The target was an ASCH domain-containing protein from unclassified Chloroflexota.

Target sequence: MSEAIVLAISAENAEAILSGERDRDHRRFPPKKLPARAYLAVVGTGSVIGECHLGEPERNTAKGWALPVTKPRRYRTPRPVTDYGLARIPRSFRYVEEG

Starting binder sequence: HREFRRLKAEATEFLEQLGGSYEDFVRFARRNGRRRARSGADVLAGFYRANGGAAWASALEEEEFTGFDSAIDRELRRQARRVFNRLVRFILAQ

Co-folded model of the target and the binder:
């Protein structure tokens, strides 16, 4: 079974990823099941505005992890997080079945 | 007990992110959580450190996050500490 991630993210960071301005997602609590497809769920909106691929976490100092981002893809129409089987945007991330 | 069931459910979800189980955490907490000065969040950090989660353990142990860390990380740490500080009290009272 292949799993993907619904990734909670700020609008600013999601935009930077989807525009290609950033190629990393930084967080202290990375998903363990990587690499994986990630759906970018914008906090405060209930919406997934695009997707990308998250790679293996790059080791960092004790301050956190950098998750390589590739294949950013902006959706023409944002999708509600409920399309992914979730009642709300997760606190940080949640594994879902890849559709 | 309604509160305990809620805390157990939240903790189970949190622990599955690491690849661990609630039962493994309970076993660890019973062996390691009886020290008088140790909080439930400290027990959780110890559990991660023992199971290859050093970055998670370090993030849980820090006194506070700086303004450079994301709001998502700060909220997750706050929630984890809140849930596990309460939960370990239930576990050790049994």
């Amino acid at each position: 079974m292949s799993e993907a991630i619904v990734l909670a993210i700020s609008a600013e960071n999601a935009e930077a990823i989807l525009s290609g301005e950033r190629d990393r997602d930084h967080r202290r609590f990375p998903p363990k099941k990587l690499p994986a497809r990630a759906y970018l769920a914008v906090v405060g909106t209930g919406s997934v505005i695009g997707e990308c691929h998250l790679g293996e976490p790059e080791r960092n100092t004790a301050k956190g992890w950098a998750l390589p981002v590739t294949k950013p893809r902006r959706y023409r129409t944002p999708r509600p997080v409920t399309d992914y089987g979730l009642a709300r945007i997760p606190r940080s991330f949640r594994y879902v079945e890849e559709g | 007990h309604r509160e305990f069931r809620r805390l157990k459910a939240e903790a189970t979800e949190f622990l599955e992110q690491l690849g661990g189980s609630y039962e493994d955490f309970v076993r660890f907490a019973r062996r390691n959580g009886r020290r008088r000065a140790r909080s439930g969040a400290d027990v959780l950090a110890g559990f991660y450190r023992a199971n290859g989660g050093a970055a998670w353990a370090s993030a849980l142990e820090e006194e506070e996050f700086t303004g450079f860390d994301s709001a998502i990380d700060r909220e997750l740490r706050r929630q984890a500490r809140r849930v596990f500080n309460r939960l370990v009290r239930f576990i050790l009272a049994q």

Every structure described here, and every gain, loss or neutral effect, was computed rather than measured.

The first candidate replaced A with T at position 55, in helix 4 of the binder, where the alanine rested against target W65. Predicted affinity decreased sharply, and the starting design remained the parent. No reliable bound arrangement emerged. Threonine branches close to the backbone and is less suited to a helix than alanine, so it may have crowded the tryptophan or strained the helix.

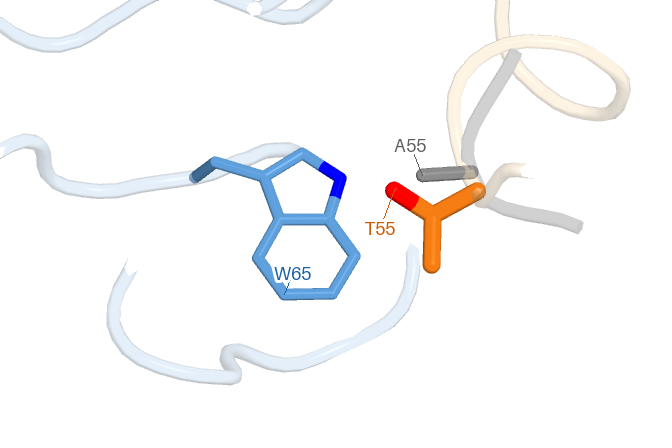
A to T at position 55, laid onto the parent's pose near target W65, with the old side chain gray, the new one orange and the target blue. The close-ups each come from a single predicted structure, whose polar contacts are dashed; the text goes by what most predictions agree on, which may be fewer bonds.

Next came W to V at position 56, where the helix 4 tryptophan lay across target F29, P30 and F93. This candidate was a much poorer predicted binder and could not be placed on the target with confidence. A short, branched valine probably could not span the nonpolar surface that the indole ring had covered.

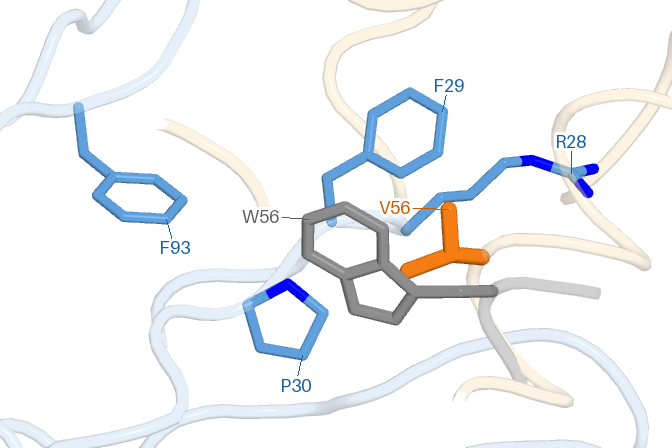
W to V at position 56, with target R28, F29, P30 and F93.

One helical turn further on, A59 touched target R28 and F29. A to E at position 59 was predicted to be severely damaging. The binding geometry was left uncertain, but any attraction to the arginine was presumably outweighed by the cost of fitting a longer, charged side chain against the phenylalanine.

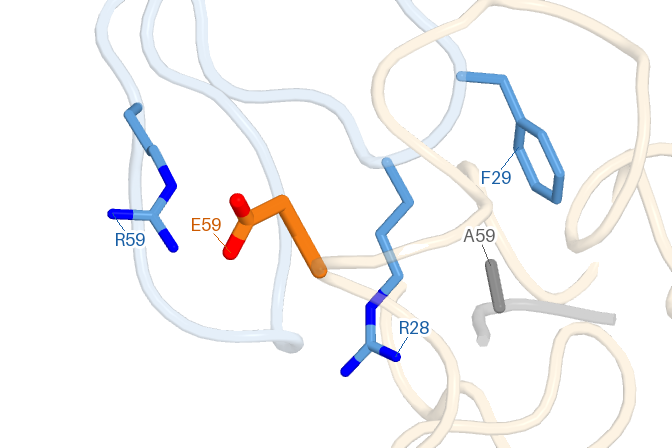
A to E at position 59, laid onto the parent's pose, with target R28, F29 and R59.

The replacement of F with D at position 68 altered a loop residue that had no persistent contact with the target. The candidate ranked far higher and became the parent. The aspartate only grazed target H26, but elsewhere binder L18 now met target F29 and F93, and binder W56 met target K32. Exchanging an unused hydrophobic ring for a carboxylate may have suited this basic region of the target, although the direct contact was too slight to explain so large a gain.

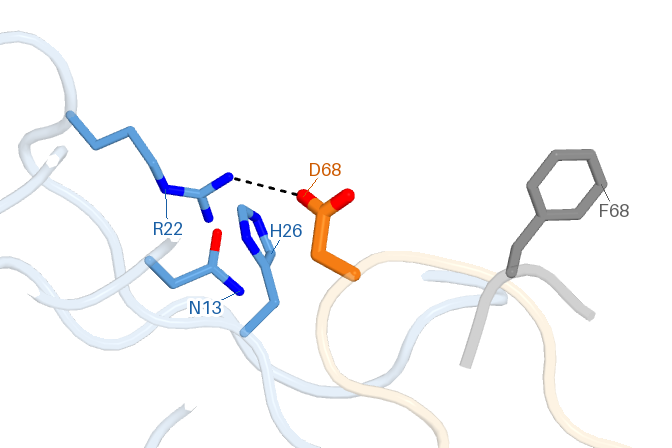
F to D at position 68, with the old binder laid onto the new pose beside target N13, R22 and H26.

In helix 1, L to A at position 18 shortened the leucine that now lay against target F29 and F93. Predicted affinity increased, and the replacement was carried forward alongside D68. A18 merely brushed target K32. Binder W56 exchanged its contact with K32 for one with target F93, A55 reached target P30, and the backbone of Q17 formed a hydrogen bond to target Y95, while I72 lost touch with target V43. The smaller residue perhaps allowed its neighbours to settle more closely onto the aromatic surface.

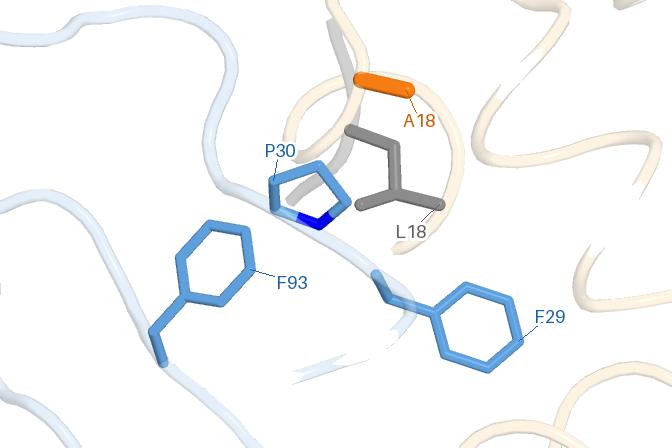
L to A at position 18, with target F29, P30 and F93.

Three replacements were then combined: A to P at position 55, W to V at position 56, and Q to H at position 79 in helix 5. In the parent, A55 touched target P30 and W65, and Q79 touched target R91. W56 covered target F29, P30 and F93 and hydrogen-bonded to the P30 backbone. The combination ranked lower. P55 retained only target W65 and V56 only target F29, whereas H79 added a hydrogen bond to R91. Binder Q17 lost its bond to target Y95, and D73 its salt bridge to target R28. Removal of the indole was a plausible cause, but the individual effects could not be separated.

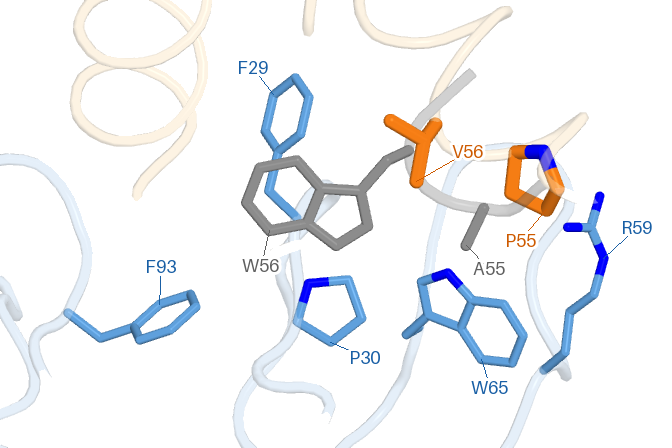
W to V at position 56 and A to P at position 55, with target F29, P30, R59, W65 and F93.

W to F at position 56 put a smaller aromatic ring in place of the indole that bridged target F29, P30 and F93. A large decrease in predicted affinity followed. The phenylalanine still met F29 and P30, but it did not reach F93 and had no ring NH to offer the P30 backbone. Together with the valine result, this suggested that the site depended on both the breadth of tryptophan and its hydrogen bond.

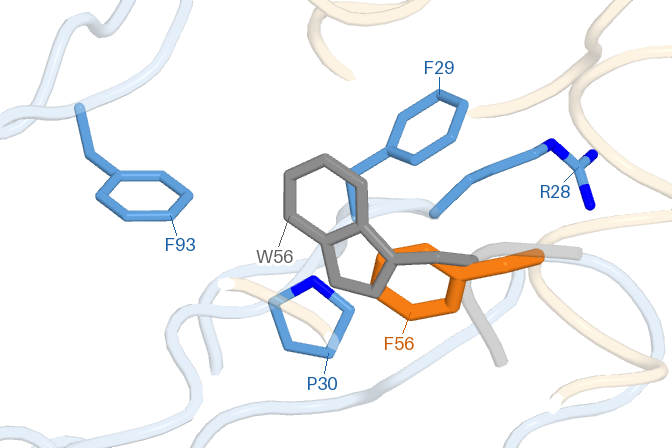
W to F at position 56, with target R28, F29, P30 and F93.

Binder G53 lay in a loop and had no regular partner on the target. G to S at position 53 was predicted to be tolerated, with essentially no change in rank, and the parent was kept. The serine made only glancing contact with target K32, consistent with a peripheral site that had room for a small polar group.

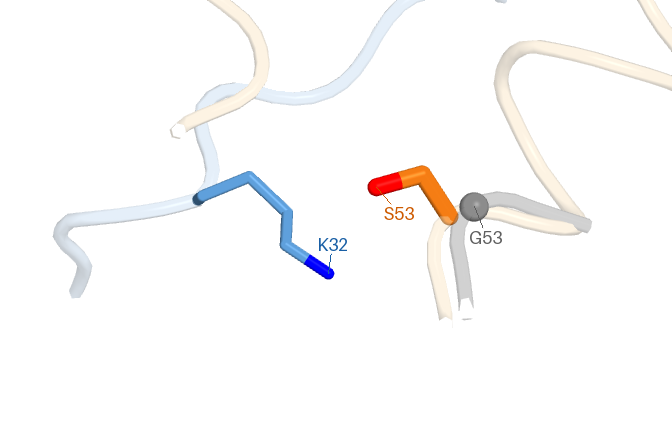
G to S at position 53, with target K32.

In helix 5, I to M at position 72 changed a residue nestled against target A8, I9 and S92. The result was a poorer predicted binder. Methionine held on to A8 alone, and the salt bridge between binder D73 and target R28 disappeared. Both side chains are hydrophobic, so the compact, branched shape of isoleucine probably fitted this surface better than a flexible, linear chain.

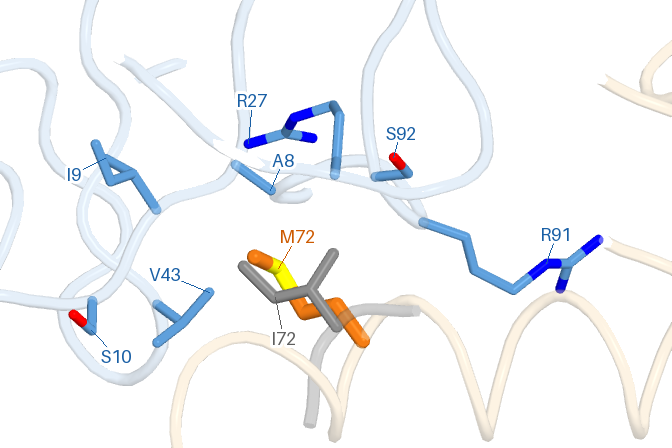
I to M at position 72, with target A8, I9, S10, R27, V43, R91 and S92.

The adjacent binder residue, D73, lay against target R27, R28 and F29, engaging R28 through both a salt bridge and a hydrogen bond to its backbone. With D to E at position 73, the candidate ranked far lower, and no dependable complex was obtained. Because the charge was conserved, length was the likely problem. Hydrogen bonds to a backbone demand precise geometry, and an extra methylene could have pushed the carboxylate out of position.

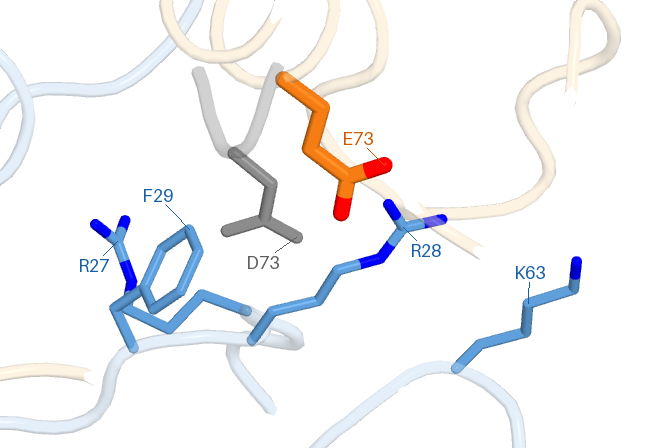
D to E at position 73, with target R27, R28, F29 and K63.

The reverse exchange, E to D at position 13, shortened a helix 1 residue that formed a salt bridge with target R94. It was predicted to be damaging. The salt bridge survived, but binder Q17 lost its hydrogen bonds to target F93 and Y95. The helix may have shifted to keep the shorter acid within reach of the arginine.

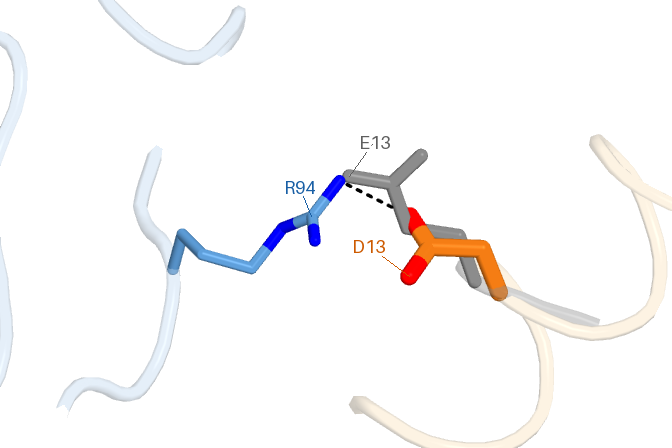
E to D at position 13, with target R94.

Another candidate joined E to D at position 62, L to A at position 76, and R to G at position 82. The loop residue E62 had paired with target R28, while in helix 5 L76 touched target F29 and R82 sat near the like charge of target R91. Predicted affinity decreased greatly. D62 kept the salt bridge and A76 still touched F29, but binder F65 lost its contact with F29 and D73 its salt bridge to R28. Reduced hydrophobic bulk, a shorter acid or a helix-weakening glycine could each have outweighed any relief of charge repulsion.

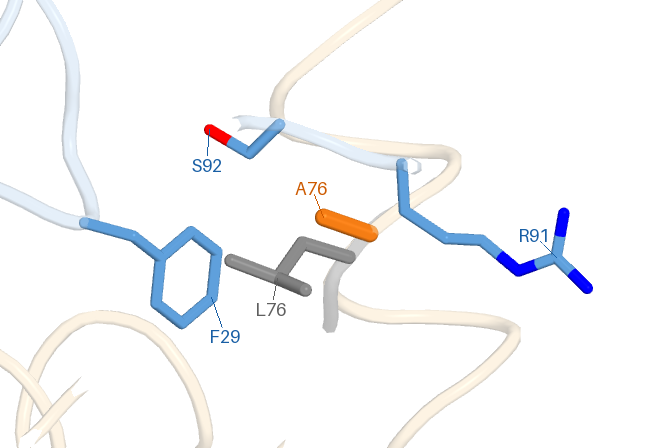
L to A at position 76, with target F29, R91 and S92.

L to W at position 60 enlarged a helix 4 residue that also bordered target F29. This made a far poorer predicted binder, with no well-defined placement on the target. Several binder side chains already surrounded F29, and there was probably no space among them for another indole.

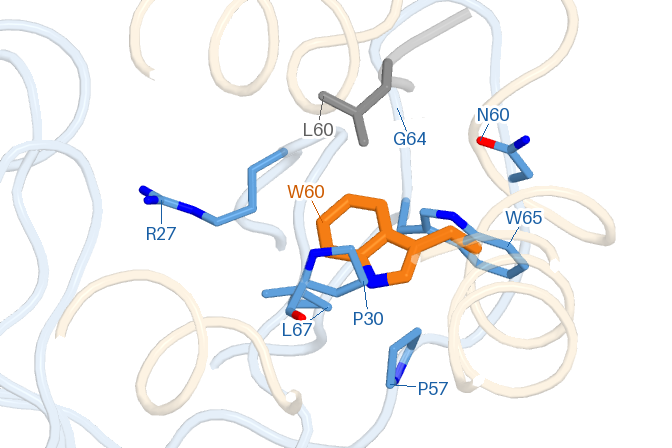
L to W at position 60, laid onto the parent's pose, with target R27, P30, P57, N60, G64, W65 and L67.

The alanine facing target R28 and F29 was varied again, this time as A to W at position 59. The candidate ranked much lower, and its mode of binding could not be established. Since an acid and an aromatic residue had both fared badly here, limited space was the simplest shared explanation.

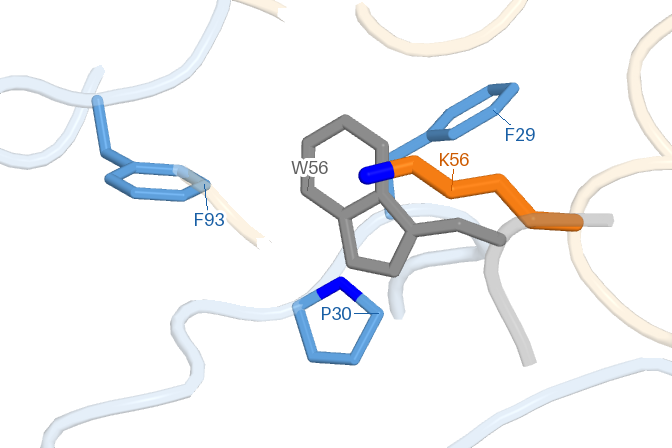
W to K at position 56, with target F29, P30 and F93.

That comparison of bulky side chains had been separated, in the order of testing, by a candidate made directly after L to W at position 60 and before A to W at position 59. It combined A to D at position 18, W to K at position 56, and Q to D at position 79. A18 had brushed target K32, W56 had covered target F29, P30 and F93, and Q79 had leaned on target R91. The set was predicted to be highly damaging. D79 gained a salt bridge to R91 and D18 stayed marginal, but K56 touched only F29, and binder A55 lost target P30. Loss of the tryptophan was again a likely contributor, though it was not isolated.

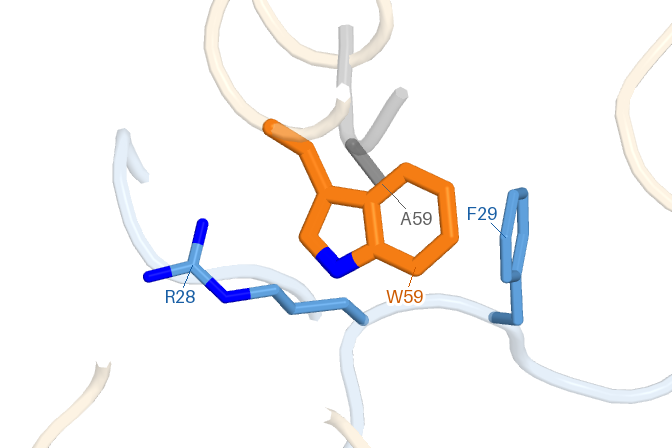
A to W at position 59, with target R28 and F29.

F to E at position 65 placed an acid in a binder loop where the phenyl ring had contacted target R28 and F29. Predicted affinity was about unchanged, and the replacement was not retained. E65 stayed against R28 but left F29, while binder D68 formed a salt bridge with target R22. The ring was apparently dispensable, or its loss was offset by electrostatic attraction.

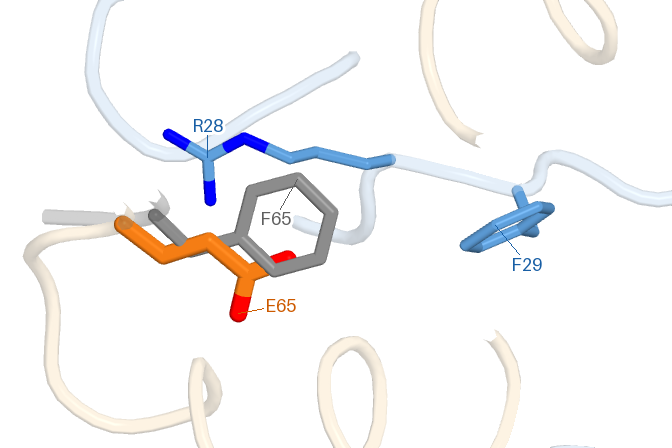
F to E at position 65, with target R28 and F29.

In helix 5, E to D at position 75 shortened an acid paired with target R91. The candidate ranked level with the parent, which stayed in place. D75 preserved the salt bridge, and binder D68 again paired with target R22. The flexible arginine side chain could presumably accommodate either length of acid at this site.

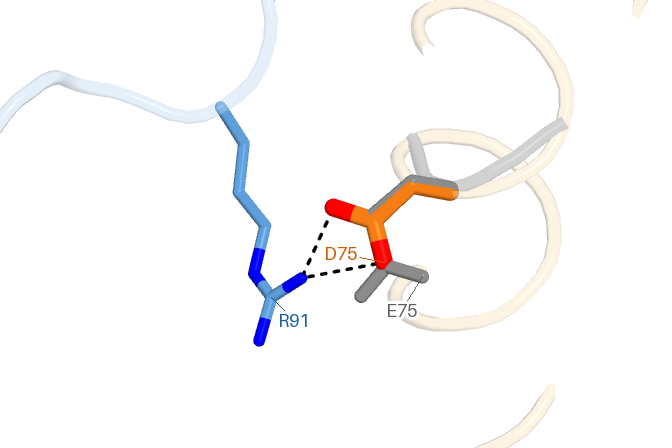
E to D at position 75, with target R91.

G to S at position 53 was then combined with two helix 5 replacements, R to N at position 77 and A to M at position 80. R77 had touched target F29, whereas G53 and A80 made no lasting contact. The combination was predicted to be advantageous and became the parent. N77 and M80 both lay against F29, and S53 skimmed target K32. Elsewhere, binder F14 met target R91, T66 hydrogen-bonded to target R28, and D68 paired with target R22. In exchange, binder L60 left F29, Q17 lost its bond to target Y95, and D73 lost its salt bridge to R28. Because S53 had been neutral alone, repacking around F29 was the likelier source of the gain, but neither N77 nor M80 could be credited separately.

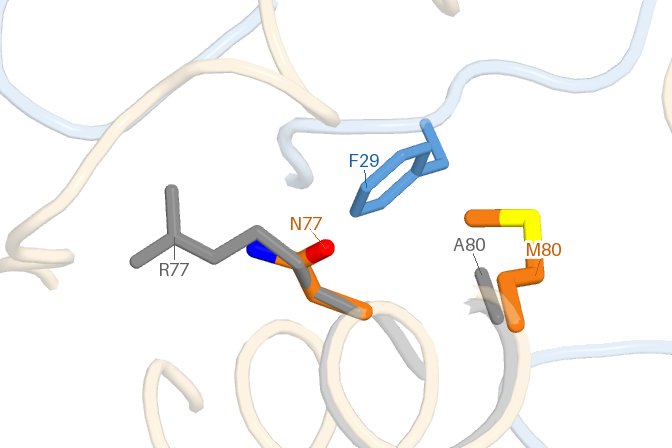
R to N at position 77 and A to M at position 80, with target F29.

This candidate, carrying A18, S53, D68, N77 and M80, was the best of the series. It ranked far higher than the starting design, and its interface was predicted with confidence.

Final binder sequence: HREFRRLKAEATEFLEQAGGSYEDFVRFARRNGRRRARSGADVLAGFYRANGSAAWASALEEEEFTGDDSAIDRELNRQMRRVFNRLVRFILAQ

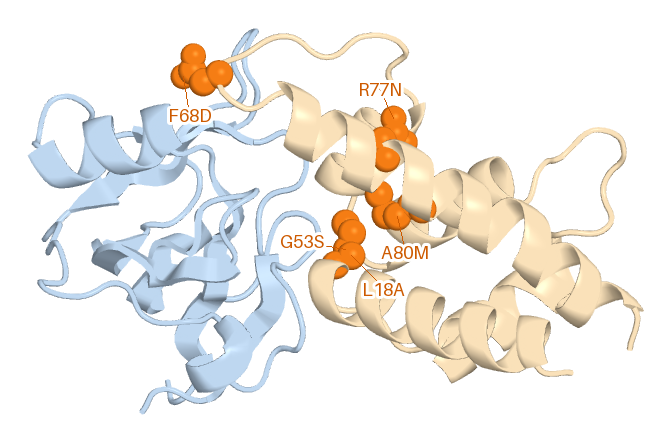
The final complex, with the target pale blue, the binder pale orange and the side chains that differ from the start as orange spheres.

The predictions favored a binder that closely enclosed the target loop bearing R28, F29 and P30. Tryptophan at position 56 spanned target F29 and F93 while bonding to the P30 backbone, and every candidate lacking it ranked lower. Aspartate at position 73 supplied the reach needed for the target R28 backbone, and isoleucine at position 72 suited the surface around target A8 and I9. Alanine was preferred at positions 18, 55 and 59, and leucine over tryptophan at position 60. Binder L76, N77 and M80 completed the enclosure of F29, although they were varied only in combinations.

Around this core, the predictions favored acids facing the target's basic residues, notably aspartate rather than phenylalanine at position 68 and glutamate rather than aspartate at position 13. Positions 53, 65 and 75 allowed some latitude. The changes to avoid were added bulk on the contact face of helix 4, removal of the tryptophan, and seemingly conservative exchanges that altered length or shape at positions 13, 72 and 73.